Side-chain swaps in a nanobody against an Enterobacterales toxin

The target is a toxin from Enterobacterales, or possibly one domain of it: MKKEIVITPSANEDLLTIWLYGCWNFGEMQADRYAMNINKLFSNLMVNNFGGRRTDYGRNFYSVIHSEHIVIYRVEPEQIIIARILHQSQDAPSHITWDTSF

The starting nanobody, numbered sequentially along its chain: ELQLVESGGGLVQAGGSLTVSCAASGFLLMFYDVGWSRQAPGKERELVAYISSGGDIDYEDTVKGRFTISRDNAKNTLYLQMNSLKPEDTAMYYCARFRSGTREADYWGQGTQVTVSG

Nothing here was measured: all structures and effects on binding are a model's predictions.

1. The first swap is Tyr32His, in the binder's CDR1 loop, where tyrosine rests on target Ile7 and hydrogen-bonds to target Asn12. The variant ranks worse than the starting design, which remains the parent, the best design so far and the base for the next trial. Histidine keeps both interactions, and binder Met30 gains contact with target Trp19, so the contacts do not explain the drop.

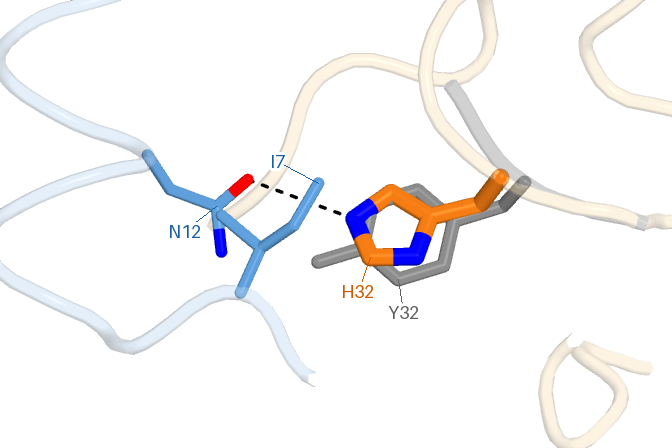
Tyr32His beside target Ile7 and Asn12, with the old side chain gray, the new one orange and target residues blue. In every panel, a dashed line is a polar contact in that particular model; the text goes by what most predictions agree on, which may be fewer bonds.

2. Phe27Ser replaces a CDR1 ring that only grazes target Asn12 and Leu16. It scores far below the parent. Serine forms a hydrogen bond to Asn12, and binder Met30 again reaches target Trp19. Since these gains do not help, the phenylalanine may matter for supporting the loop's shape.

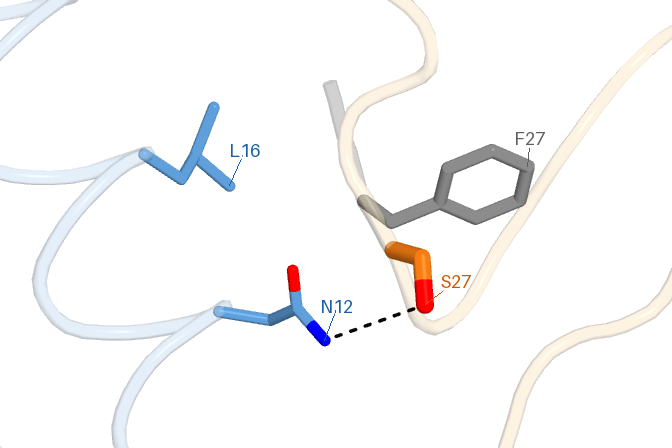
Phe27Ser with target Asn12 and Leu16.

3. Gly26Met + Phe31Trp + Ser100Trp enlarges three binder residues. Gly26 brushes target Asn12 and Leu16, Phe31 lies among target Ile7, Leu15, Ala35, Ile38, Asn39 and Phe42, and Ser100, in CDR3, meets the target strand at Glu4 and Ile5. The calculation strongly disfavors the combination and finds no reliable binding arrangement. The added bulk may not fit, but no single swap can be blamed.

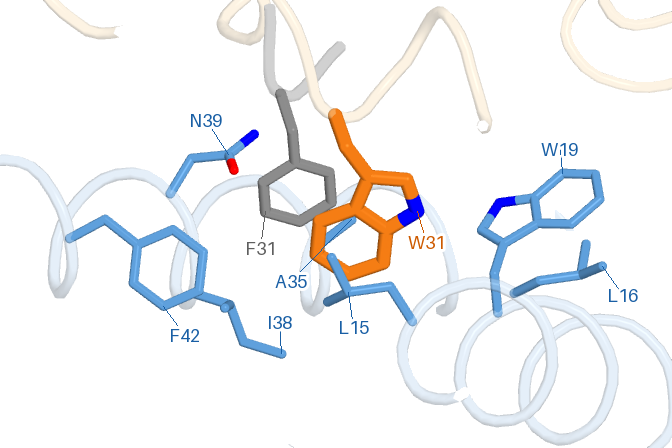
Phe31Trp among target residues including Leu15, Trp19, Ile38 and Phe42.

4. Next comes Leu28Val + Met30Leu + Ser100Phe. Binder Leu28 covers target Leu15, Leu16 and Trp19, Met30 lies against target Ala35 and Met36, and Ser100 touches target Glu4 and Ile5. This variant underperforms in silico by a wide margin. Its placement is too uncertain for contacts to be read, though shortening the CDR1 side chains could loosen their fit against the target's helices.

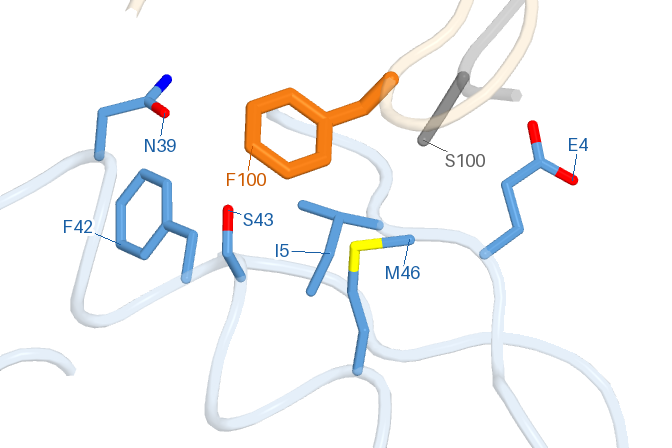
Ser100Phe with target Glu4, Ile5, Asn39, Phe42, Ser43 and Met46.

5. Phe27Met + Leu28His + Ser53Asn alters the leucine on target Leu15, Leu16 and Trp19 and two lightly engaged binder residues: Phe27, near target Asn12 and Leu16, and Ser53 of CDR2, near target Asn39. The result ranks far worse, with no dependable model of the complex. Polar histidine may suit that greasy patch poorly, although the other swaps could also contribute.

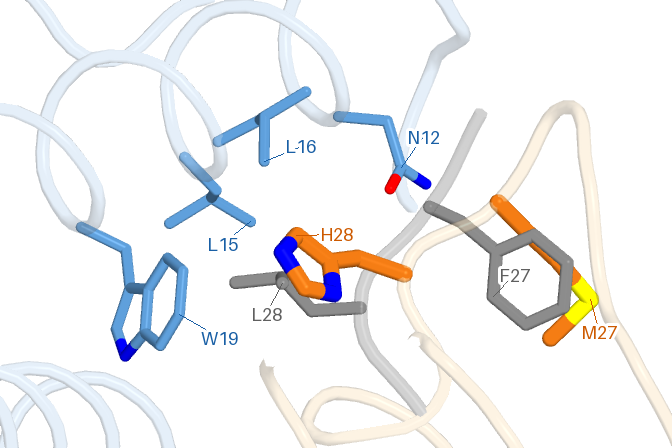
Leu28His and Phe27Met beside target Asn12, Leu15, Leu16 and Trp19.

6. Arg99Leu changes the CDR3 arginine that forms a salt bridge with target Glu4. The design scores far below the parent, and the model cannot settle on where it docks. Leucine has no charge to pair with glutamate, which suggests that the salt bridge helps anchor this parent.

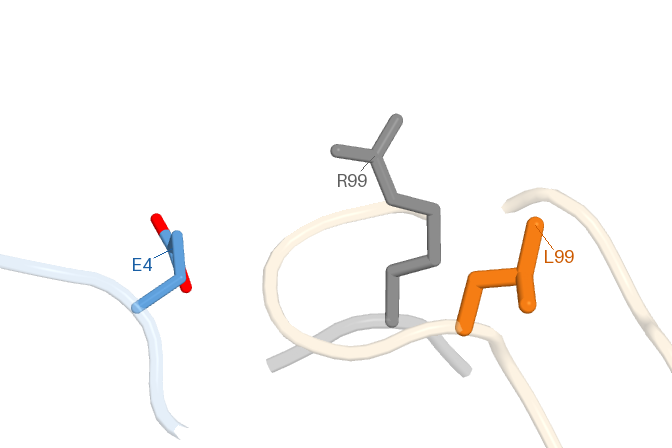
Arg99Leu next to target Glu4.

7. Met30Ser + Phe31Val + Arg99Lys changes the methionine on target Ala35 and Met36, the ring lying between target Ile7, Leu15 and the Ala35 to Phe42 stretch, and the partner of target Glu4. The set is heavily disfavored by the calculation, and no trustworthy pose emerges. Lysine keeps the charge, so its shorter reach or the reduced CDR1 packing may be responsible; this trial cannot separate them.

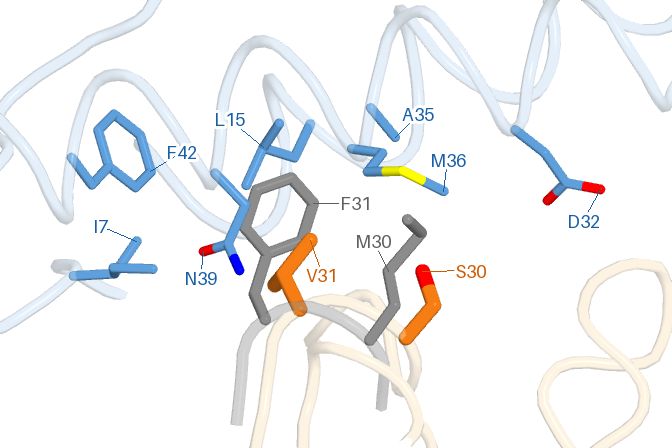
Phe31Val and Met30Ser with target residues including Leu15, Ala35, Met36 and Asn39.

8. Gly26His + Phe31Leu + Ser100Tyr changes the glycine near target Asn12 and Leu16, the ring whose target neighbors include Leu15, Asn39 and Phe42, and the serine on target Glu4 and Ile5. It outperforms the parent in silico, and all three swaps carry forward. His26 packs against and hydrogen-bonds to target Glu13. Leu31 touches target Leu15, Ala35, Met36 and Asn39, with a backbone hydrogen bond to Asn39. Tyr100 spans target Ile5, Ile7, Asn39 and Met46, hydrogen-bonding to Ser43 and to both the side chain and backbone of Asn39. Elsewhere, binder Asn73 bonds to target Asp32, Met30 trades target Ala35 for Trp19, and Tyr32 leaves target Ile7. The new polar contacts plausibly help, but the credit belongs to the set.

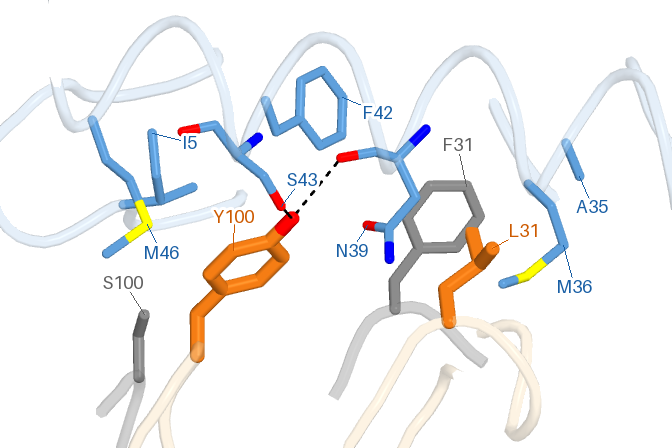
Phe31Leu and Ser100Tyr with target residues including Ile5, Asn39, Ser43 and Met46.

9. Leu31Val shortens the side chain that now touches target Leu15, Ala35, Met36 and Asn39. The calculation favors it, and it becomes the parent. Valine keeps Leu15, Asn39 and the backbone hydrogen bond, while binder Met30 gains packing against target Met36 and binder Ser53 bonds to Asn39. A smaller residue may let its neighbors settle closer. Valine was also present in trial 7, so a combination's result is a poor guide to its individual swaps.

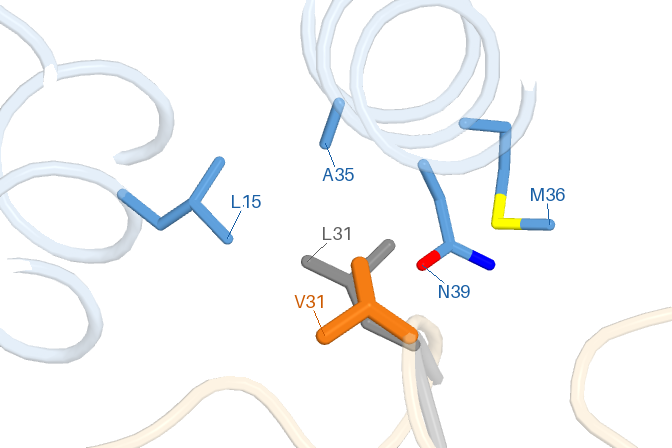
Leu31Val beside target Leu15, Ala35, Met36 and Asn39.

10. Leu28Trp + Arg99Lys + Tyr100Leu replaces the leucine on target Leu15, Leu16 and Trp19, the arginine paired with target Glu4, and the tyrosine bonded to target Asn39 and Ser43, which in this parent also touches Phe42. The variant ranks far worse and cannot be placed with confidence. Leucine cannot supply tyrosine's side-chain hydrogen bonds, and tryptophan may crowd its patch, but neither effect is isolated.

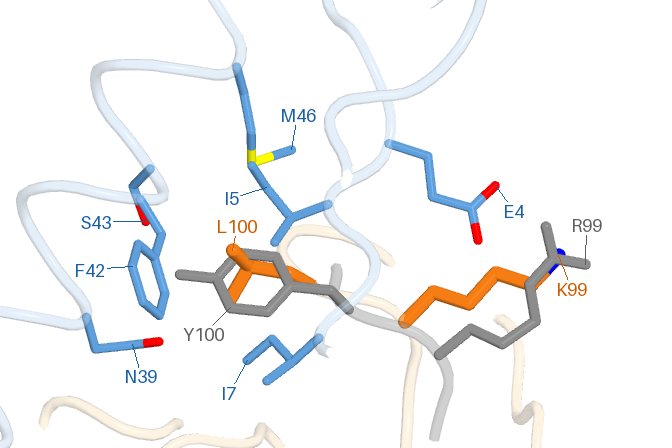
Tyr100Leu and Arg99Lys with target residues including Glu4, Ile5, Asn39 and Ser43.

11. Ser53Ile swaps the CDR2 serine that hydrogen-bonds to target Asn39. In silico, it underperforms severely. Isoleucine lies against target Met36 and Asn39, but the hydrogen bond is gone and binder Tyr100 loses target Phe42. A branched hydrocarbon seems a poor substitute for a small polar group beside the asparagine's amide.

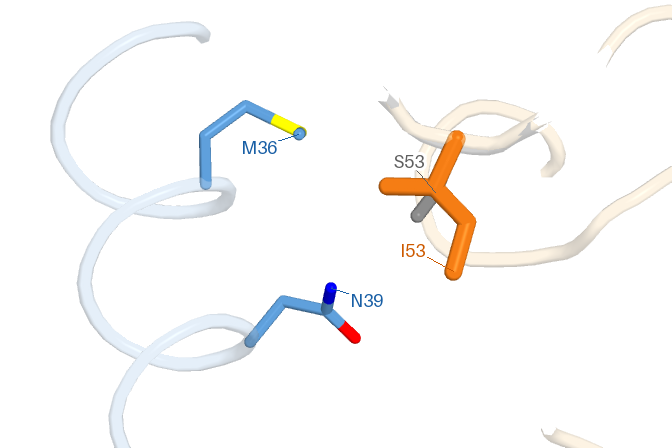
Ser53Ile beside target Met36 and Asn39.

12. His26Gly + Arg99Leu + Tyr100Ser changes the binder's partners for target Glu13, Glu4 and the surface around Ile5 and Asn39, respectively. It scores below the parent. Only glancing contacts remain: Gly26 with target Asn12, Glu13 and Leu16, Leu99 with Glu4, and Ser100 with Ile5. Those losses probably explain the decline. Still, this design docks, and it differs from that of trial 6 only in having Val31, so valine may make the salt bridge less critical.

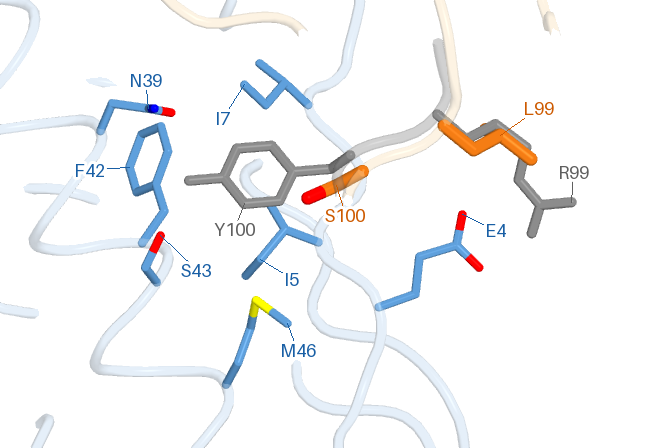
Tyr100Ser and Arg99Leu with target residues including Glu4, Ile5, Asn39 and Met46.

13. Tyr32Gln replaces the ring that leans on and hydrogen-bonds to target Asn12. The swap is strongly disfavored by the calculation. Glutamine only skims target Ile7 and Asn12, and binder Tyr100 loses target Phe42. Although glutamine can form hydrogen bonds, its flexible chain may not hold a polar group in place as a rigid ring does.

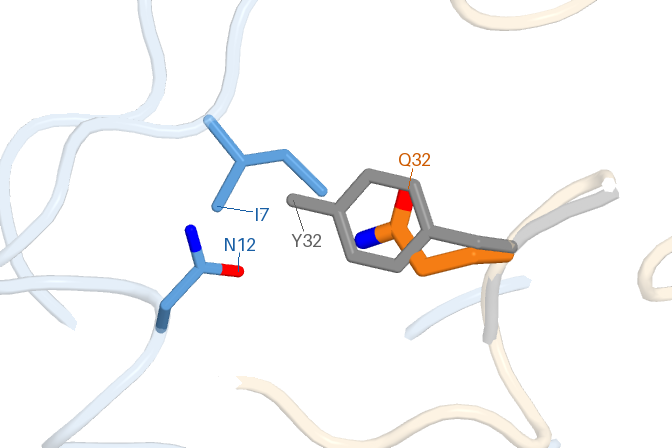
Tyr32Gln with target Ile7 and Asn12.

14. Met30Arg + Val31Tyr + Tyr100Met alters the methionine on target Trp19, Asp32 and Met36, the valine on target Leu15 and Asn39, and the tyrosine reaching from target Ile5 to Ser43. The design falls far below the parent in rank, with no credible docking position. Charge beside nonpolar residues, crowding at position 31 and lost hydrogen bonds at position 100 are all possible causes.

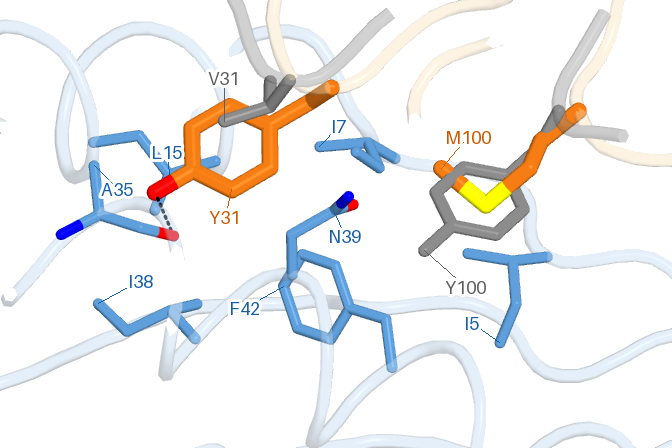
Tyr100Met and Val31Tyr with target residues including Ile7, Leu15, Asn39 and Phe42.

15. Val31Phe puts the starting residue where valine touches target Leu15 and makes a backbone hydrogen bond to target Asn39. It ranks far worse. The ring recovers its broad contact with target Ile7, Leu15, Ala35, Ile38, Asn39 and Phe42, but the backbone bond disappears. Binder Met30 shifts from target Asp32 and Met36 to Ala35, and binder Asn73 loses its bond to Asp32. The large ring may gain its own packing by holding its neighbors away.

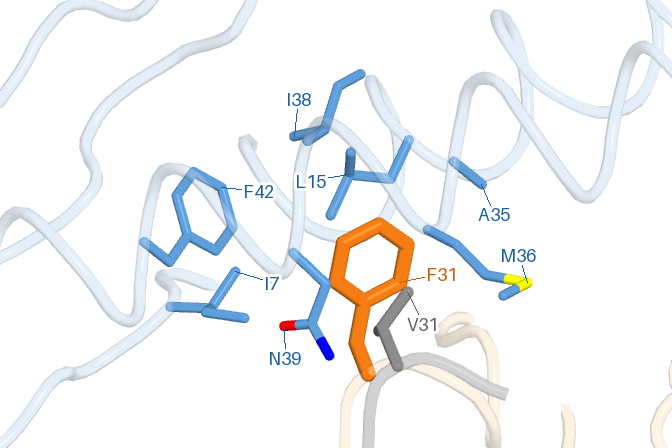
Val31Phe among target residues including Ile7, Leu15, Ile38 and Phe42.

16. His26Asn exchanges the ring that packs against and hydrogen-bonds to target Glu13 for a smaller amide. The variant greatly underperforms in silico. The binder adopts a different pose, with Asn26 only just reaching target Asp32 and Met36. Histidine may help set the orientation, but losing it along with other contacts cost less in trial 12, so asparagine itself may encourage the shift.

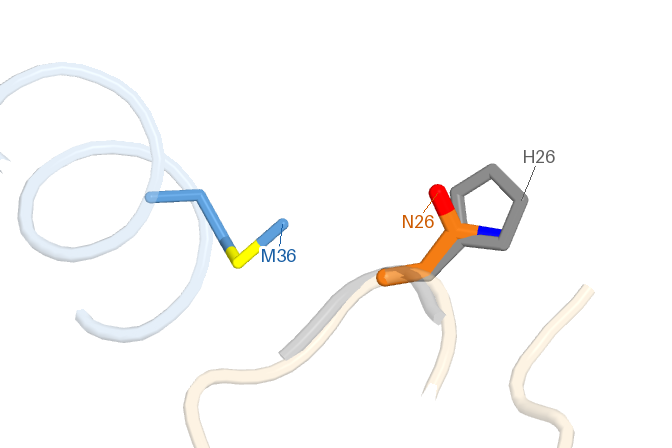
His26Asn near target Met36, with the old binder laid onto the new pose.

17. Tyr100Val replaces the side chain that covers target Ile5, Ile7, Asn39, Phe42 and Met46 and hydrogen-bonds to Asn39 and Ser43. The calculation disfavors it. Valine retains only Ile5, apparently being too short to reach from the target's strand to its helix. This single swap supports a contribution from tyrosine that trial 8 could not isolate.

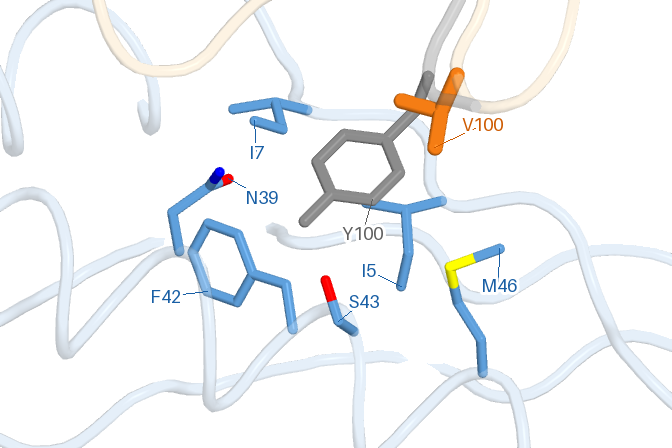
Tyr100Val with target Ile5, Ile7, Asn39, Phe42, Ser43 and Met46.

18. Tyr32Phe removes the hydroxyl from the residue that touches and hydrogen-bonds to target Asn12. It scores below the parent. The ring now rests on target Ile7, and binder Val31 gains target Ala35, while Met30 loses target Trp19 and Ser53 loses its bond to target Asn39. The hydroxyl probably helps position the loop. Histidine kept the Asn12 bond in an earlier parent and still lost ground, so tyrosine's shape may matter too.

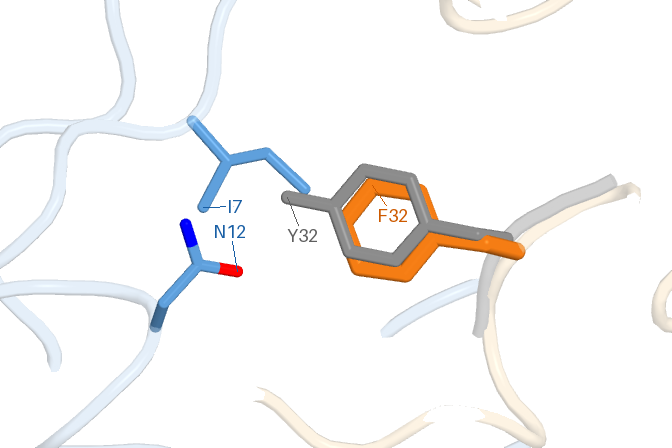
Tyr32Phe beside target Ile7 and Asn12.

The best design overall comes from trial 9 and carries Gly26His + Phe31Val + Ser100Tyr. It ranks far better than the start, and its interface is predicted with confidence.

Its sequence is: ELQLVESGGGLVQAGGSLTVSCAASHFLLMVYDVGWSRQAPGKERELVAYISSGGDIDYEDTVKGRFTISRDNAKNTLYLQMNSLKPEDTAMYYCARFRYGTREADYWGQGTQVTVSG

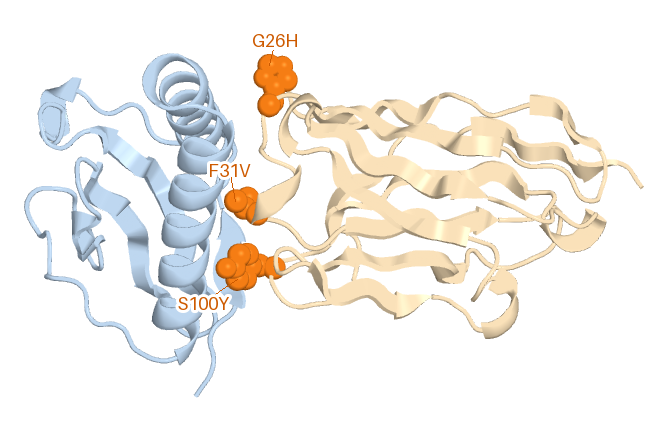
The whole final complex, with the target pale blue, the binder pale orange, and the changed side chains His26, Val31 and Tyr100 as orange spheres.

The predictions favor a binder that lays CDR1 across the target's helices, reaches the strand with CDR3, and surrounds target Asn39 with hydrogen bonds from binder positions 31, 53 and 100. Position 31 does best with compact valine, which ranks above leucine and far above phenylalanine despite touching less of the target. Position 53 prefers small, polar serine to isoleucine. At position 100, tyrosine offers a ring for target Ile5, Ile7, Phe42 and Met46 and a hydroxyl for Asn39 and Ser43.

Around this center, the predictions favor binder His26 against target Glu13, Tyr32 against target Asn12, Arg99 paired with target Glu4, and Phe27 kept despite its modest contact. Binder Leu28 and Met30 cover the hydrophobic surface of target Leu15, Leu16, Trp19 and Met36. Keeping them is reasonable, though they were changed only in combinations, and the framework bond from Asn73 to target Asp32 was never tested directly.

For predicted binding, the changes to avoid are bulk at position 31, loss of the rings at positions 26, 27, 32 and 100, and trading a well-placed hydrogen bond or salt bridge for a plain hydrocarbon side chain.